Swapping side chains on a nanobody against a pectinesterase inhibitor domain protein

The target, a pectinesterase inhibitor domain-containing protein from Orobanchaceae: MEHFAPHYFLPIAILFLLTPRSFGDTQSLIVKICHQTSDFGFCQNTFNKHLFNPETDTKGLSQIAVTQTLIHATNTKIFISKAIRSEKDVELQNLYKICEVGYENLVGQFTDANFAFGRGDIRSMLFYVGKCERFVTDCQYVMGNQAPQLDVQNAQNRVLVQMSLFSGQLIG

The starting binder, a 115-residue nanobody (VHH): QVQLVESGGGLVQAGGSLRLSCAASGFLSSRAYMAWYRQAPGKEREWVAAILWSVDFTKYADSVKGRFTISRDNAKNTVYLQMNSLKPEDTAVYYCYVLQGDYYWGQGTQVTVSA

The site is almost entirely helical. One stretch of the target, from E91 to Q109, presents hydrophobic L95, I98 and V101 among polar neighbors. Another, from K131 to V142, mixes the charges of K131, R134 and D138 with F135, Y141 and V142. The nanobody's CDR2 meets the first stretch, CDR1 and CDR3 reach both, and framework residues lean on the second. Numbering runs sequentially along each chain, with no antibody scheme.

All structures and binding changes here are computed predictions, and none is measured. Each candidate is built on the running best and compared with it, beginning with the starting binder.

1. Y97V. The binder's Y97, in CDR3, lies against target R134 and D138 and hydrogen-bonds to D138. With Y97V applied, binding to the target is presumably much reduced. The model cannot place the binder reliably, so there are no new contacts to read. Valine has neither tyrosine's reach nor its hydroxyl, which probably explains the loss. The swap is dropped.

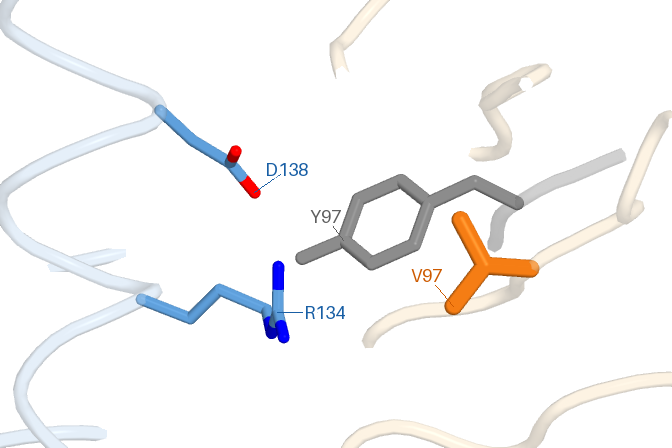
Y97V beside target R134 and D138, with the old side chain gray, the new one orange and target residues blue. In every panel, a dashed line is a polar contact in that particular model; only those that persist from model to model count as bonds in the text.

2. Y33N. In CDR1, Y33 bridges the two stretches, resting on target I98 and V142. The modeled complex suggests that Y33N, versus the running best, greatly loosens binding. No dependable pose emerges. A small polar amide is likely a poor substitute for a ring between these aliphatic side chains, and Y33 stays.

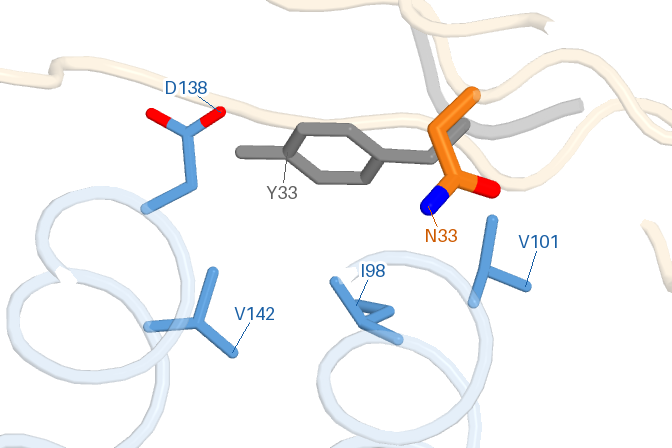
Y33N with target I98, V101, D138 and V142.

3. Y33F. This swap removes only the hydroxyl from that same ring on target I98 and V142. With Y33F, the binder likely ranks below the running best. The pose is again uncertain. Y33 shows no hydrogen bond to the target, so its contacts don't explain why the hydroxyl would matter. The tyrosine is retained.

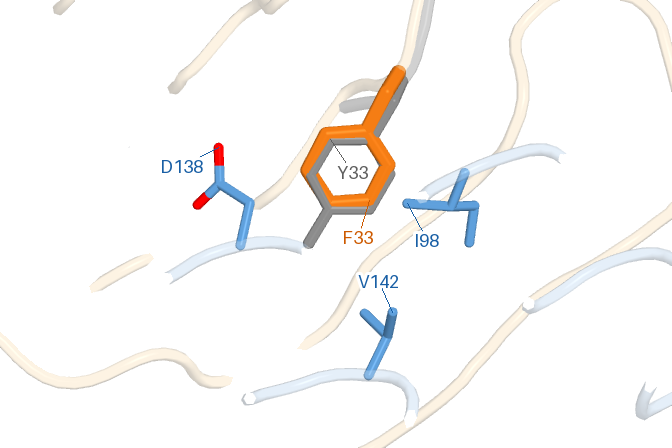
Y33F with target I98, D138 and V142.

4. V55G. The binder's V55, in CDR2, only grazes target N94. With V55G applied, binding is presumably reduced. The binder's placement becomes unreliable. So light a contact hardly accounts for that, but glycine adds backbone freedom and may unsettle the loop. The swap is discarded.

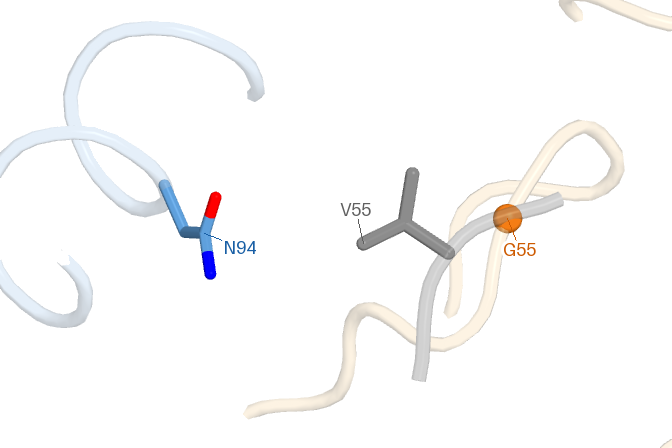
V55G next to target N94.

5. V55T. The same valine, brushing target N94, has a methyl exchanged for a hydroxyl. The modeled complex suggests that V55T tightens binding relative to the running best. T55 hydrogen-bonds to N94, and binder Y33 picks up target D138. Meanwhile, binder L52 loses touch with N94, and binder Q100 gives up its backbone hydrogen bond to target N105. Threonine probably works by keeping valine's branched shape while offering the amide a polar partner. V55T is carried forward.

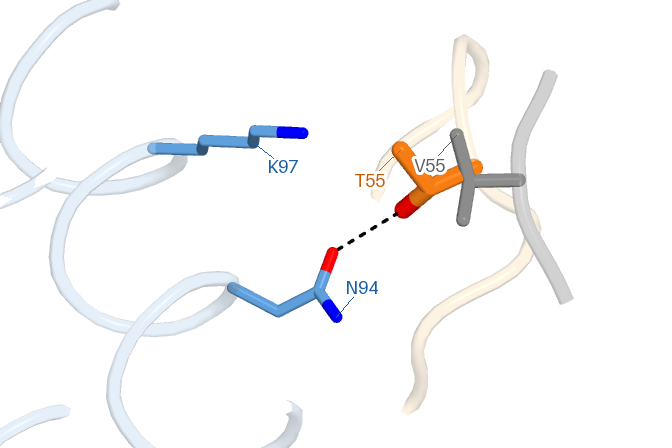
V55T with target N94 and K97.

6. R31K+G101N. In CDR1, R31 forms salt bridges with target E100 and E104, while G101 in CDR3 sits at the fringe of target N105 and Q109. With R31K+G101N, the binder likely ranks above the running best. K31 gives up the salt bridges and just skims target V101, and N101 is as lightly engaged as the glycine was. However, binder Q100 and D102 both gain backbone hydrogen bonds to N105. A better-seated CDR3 may outweigh the lost charge pairs, though neither swap can be credited alone. Both are carried forward.

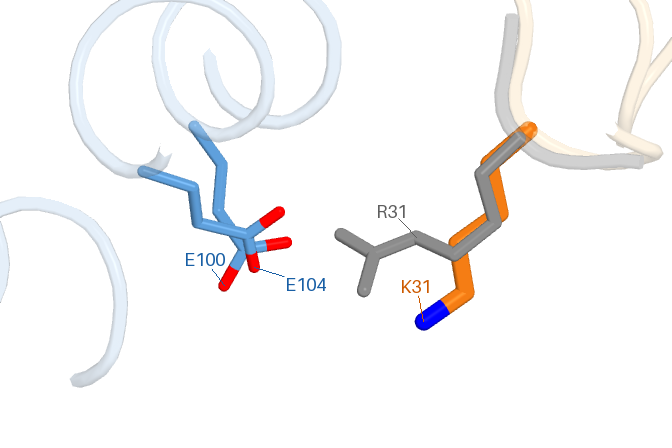
R31K with target E100 and E104.

7. D102E. The binder's D102, in CDR3, lies against target K131, forms a salt bridge with it, and hydrogen-bonds through its backbone to target N105. With D102E applied, binding is presumably weakened. E102 keeps both interactions with K131 but loses the backbone bond. The extra methylene may force the loop to shift to keep the charges paired, so length seems to matter as well as charge. D102 stays.

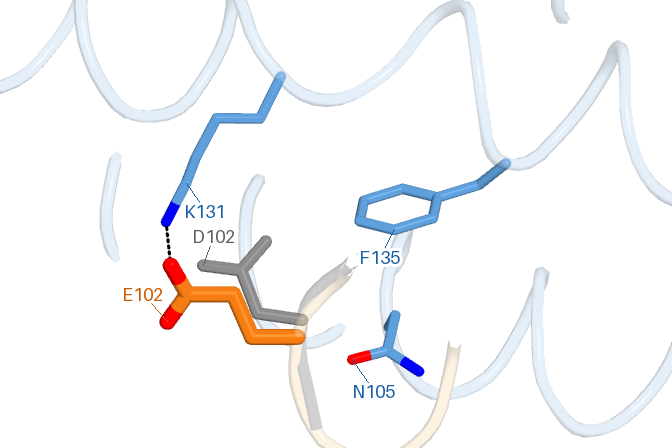
D102E with target N105, K131 and F135.

8. Y97A. Binder Y97 still rests on target R134 and D138, hydrogen-bonding to the latter. The modeled complex suggests that Y97A loosens binding sharply. A97 makes no lasting contact, and its neighbors rearrange. Binder Y33 trades target V142 for V101, L99 trades D138 for N105, and Y37 loses a hydrogen bond to R134. Binder Y103 picks up a hydrogen bond to D138, apparently without making up the difference. Together with the valine result, this suggests that a small side chain cannot fill tyrosine's role here. Y97 stays.

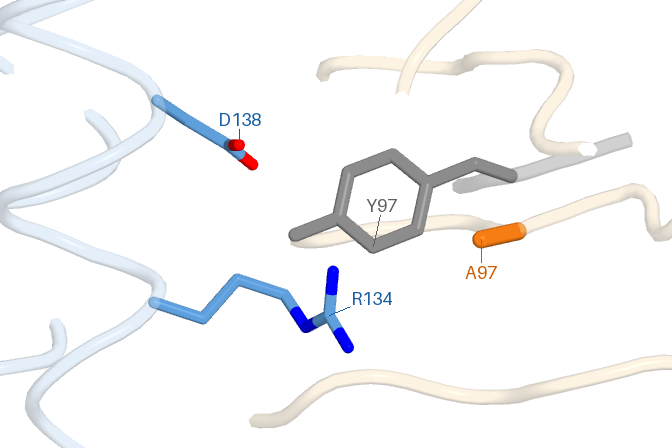
Y97A with target R134 and D138.

9. Y103N. In CDR3, Y103 covers target K131, R134 and F135 and hydrogen-bonds to the K131 backbone. With Y103N, the binder likely ranks far below the running best. N103 keeps the hydrogen bond and the F135 contact, but no longer lies along the K131 and R134 side chains. Binder L99 again moves from target D138 to N105, Y33 loses V142, and Y37 loses its bond to R134. The ring's broad surface is probably what counts, since keeping the hydrogen bond is not enough. The swap is dropped.

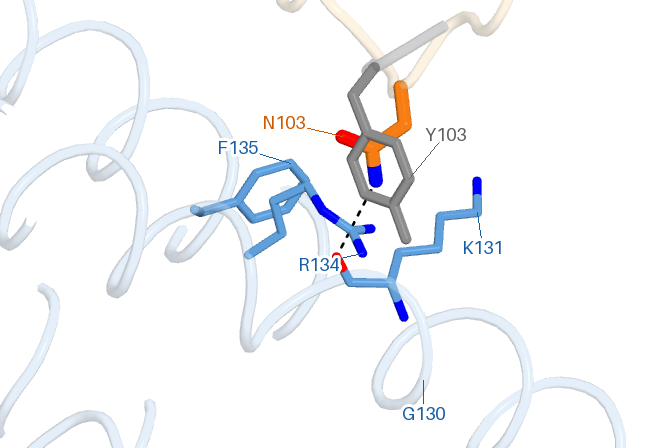
Y103N with target G130, K131, R134 and F135.

10. W53A. The binder's W53 is in CDR2 and has no consistent contact with the target. With W53A applied, binding is presumably enhanced. A53 doesn't engage the target either, so the contacts offer no explanation. Removing the bulky indole might let the loop settle more comfortably, but that is a guess. W53A joins the running best.

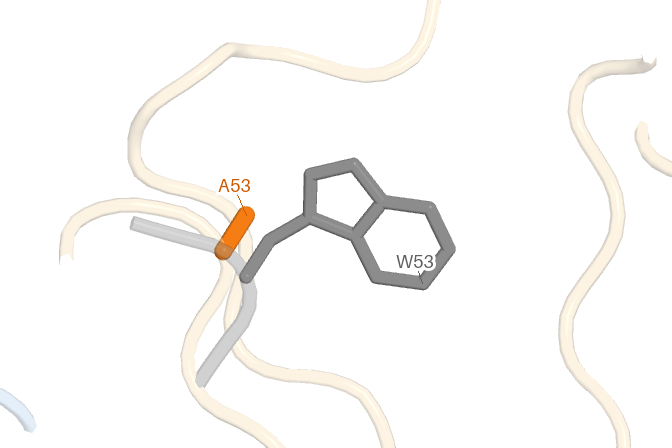
W53A, with no target residue close enough to be drawn.

11. K31P+L99Q. Binder K31 lightly brushes target V101 and E104, and L99 in CDR3 nestles against target V101, F135 and D138. The modeled complex suggests that K31P+L99Q loosens binding. P31 falls out of contact, while Q99 keeps F135, leaves V101 and hydrogen-bonds to target N105 and D138. Binder A32 reaches V101, and N101 gains backbone bonds to target N105 and Q109, but Y33 loses V142 and Q100 loses its bond to N105. The added hydrogen bonds may not repay the cost of putting an amide in a partly hydrophobic spot, or proline may strain CDR1. Neither swap is kept.

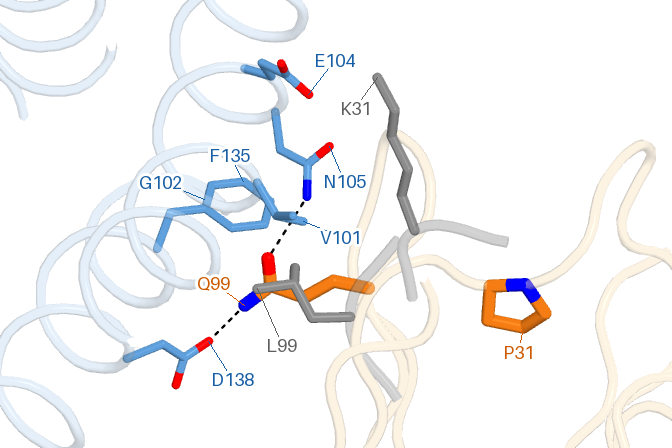
K31P+L99Q with target V101, G102, E104, N105, F135 and D138.

12. F57D+L99I. In CDR2, F57 spreads across target E91, N94, L95 and I98, while L99 sits on target V101, F135 and D138. With F57D+L99I, the binder likely ranks far below the running best. The model finds no trustworthy arrangement. Aspartate would put a negative charge near E91 and remove the hydrophobic cover from L95 and I98. That makes it the more obvious suspect, although isoleucine's different branching could also contribute. Both swaps are discarded.

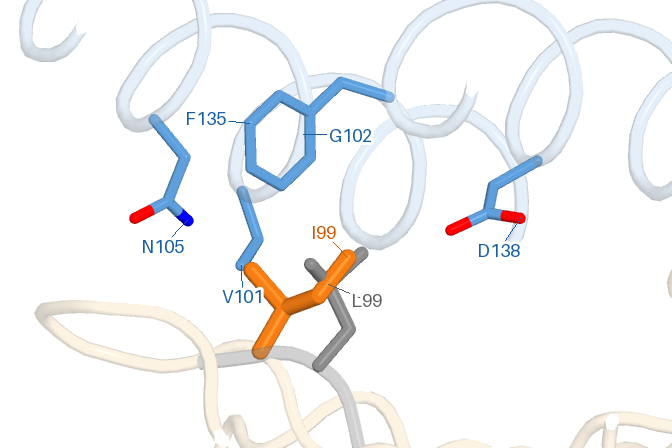
L99I with target V101, G102, N105, F135 and D138.

13. Y33F+F57W. Binder Y33 contacts target I98 and V142, and F57 shares I98 while also touching E91, N94 and L95. With Y33F+F57W applied, binding is presumably much reduced. Yet both new rings keep the old partners, F33 adds target D138, and binder Y103 regains a hydrogen bond to the target's K131 backbone. The contacts don't explain the drop. Y33F alone was predicted to hurt on the starting binder, so the larger indole cannot be singled out. Neither swap goes forward.

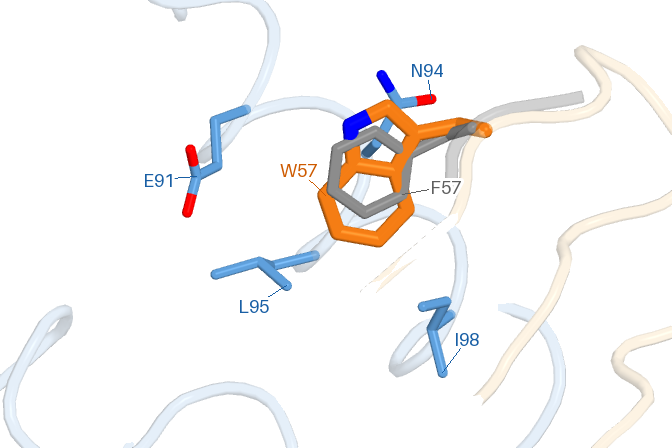
F57W with target E91, N94, L95 and I98.

14. Y103N. This swap returns, now on the binder carrying W53A, where Y103 lies against target K131, R134 and F135 without the backbone hydrogen bond. The modeled complex suggests that Y103N loosens binding, though by less than before. N103 touches only F135. The common thread is the lost cover over K131 and R134, whose long aliphatic stems likely suit a flat ring. Y103 stays.

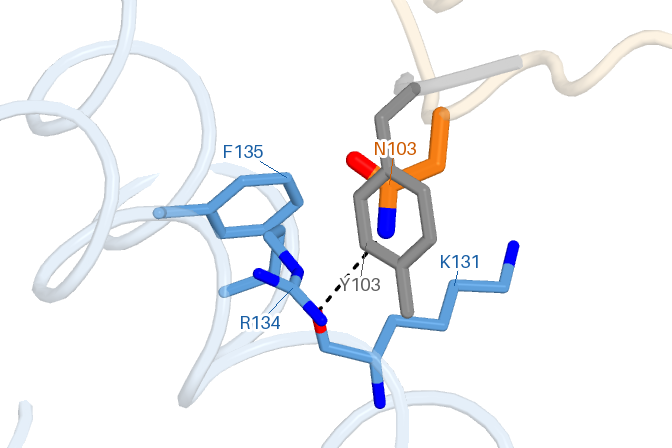
Y103N with target K131, R134 and F135.

15. F57H. Here the phenyl ring spanning target E91, N94, L95 and I98 is changed on its own. With F57H, the binder likely ranks far below the running best. H57 gains a hydrogen bond to E91 and stays against E91 and N94, but lets go of L95 and I98. This suggests that hydrophobic contact is the main job of position 57, and that a polar bond at the patch's edge cannot replace it. F57 is retained.

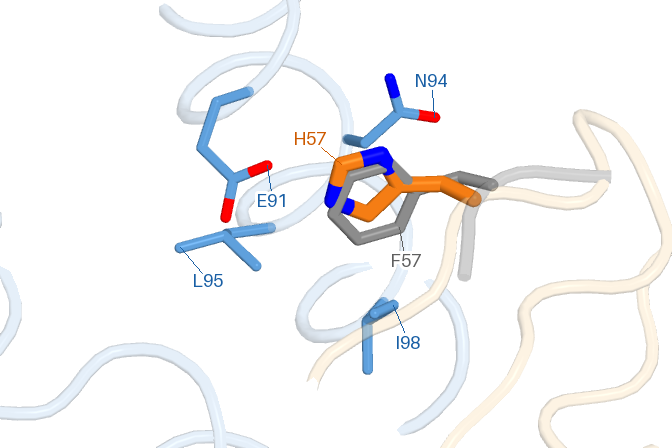
F57H with target E91, N94, L95 and I98.

16. T55W+F57Y. Binder T55 hydrogen-bonds to target N94, close to where F57 meets E91, N94, L95 and I98. With T55W+F57Y applied, binding is presumably greatly weakened. The complex has no well-defined pose. Tryptophan removes the threonine hydroxyl and tyrosine enlarges the neighboring ring, so crowding around N94 is plausible, but their effects cannot be separated. Both are dropped.

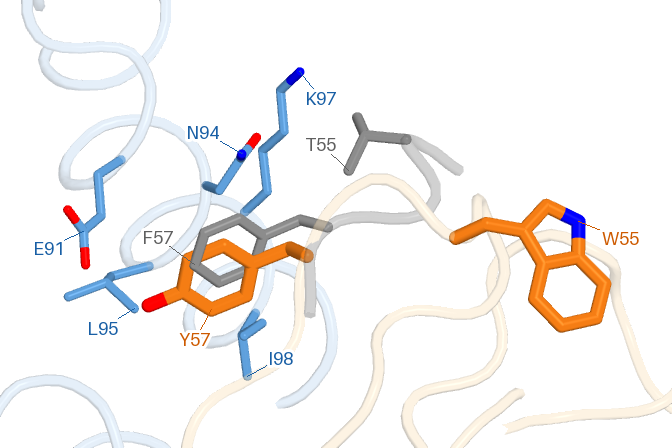
T55W+F57Y with target E91, N94, L95, K97 and I98.

17. Y33S+L99M. Binder Y33 leans on target I98 and V142, and L99 on V101, F135 and D138. The modeled complex suggests that Y33S+L99M loosens binding substantially. The binder cannot be positioned with any certainty. Serine probably leaves a gap where the ring was, in line with the asparagine result, while methionine's share is unknown. Neither swap is kept.

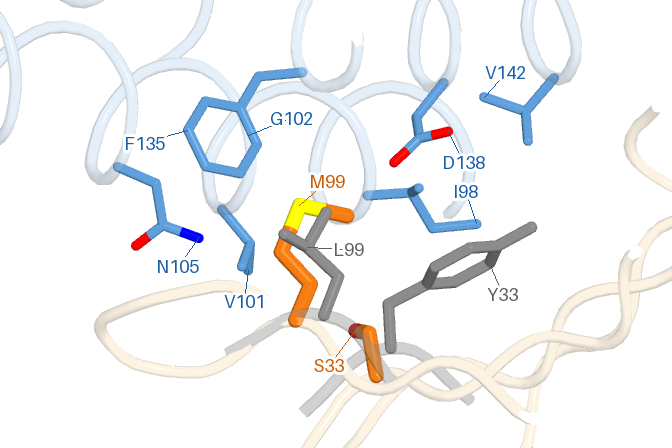
Y33S+L99M with target I98, V101, G102, N105, F135, D138 and V142.

The overall best is candidate 10, which carries R31K+W53A+V55T+G101N. It is predicted to bind far better than the starting binder, and its interface is modeled with confidence.

Its sequence: QVQLVESGGGLVQAGGSLRLSCAASGFLSSKAYMAWYRQAPGKEREWVAAILASTDFTKYADSVKGRFTISRDNAKNTVYLQMNSLKPEDTAVYYCYVLQNDYYWGQGTQVTVSA

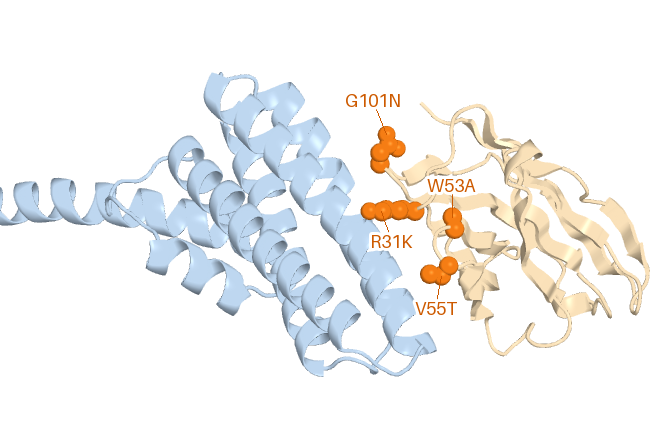
The whole final complex, with the target pale blue, the binder pale orange and the side chains that differ from the start as orange spheres.

So what does this target want? The predictions favor a core of aromatic binder side chains. That means F57 over target L95 and I98, Y33 between I98 and V142, Y97 against R134 with a hydrogen bond to D138, and Y103 across K131, R134 and F135. Leucine looks suitable at binder position 99, against target V101 and F135, although its alternatives appear only in paired swaps. Binder Y37, W47, L52, K59 and W105 complete the surface and remain untested.

Around that core, the predictions favor short, well-placed polar groups: T55 for target N94, D102 for target K131, and a CDR3 backbone that hydrogen-bonds to target N105. Alanine is preferred to tryptophan at binder position 53, away from the contact surface. K31 and N101 are favored as a pair, and the starting salt bridges to target E100 and E104 appear dispensable.

The models argue against shrinking the core rings, and even Y33F fares poorly. They also disfavor glycine at binder position 55, glutamate at 102, and giving up hydrophobic contact at 57 to gain a hydrogen bond.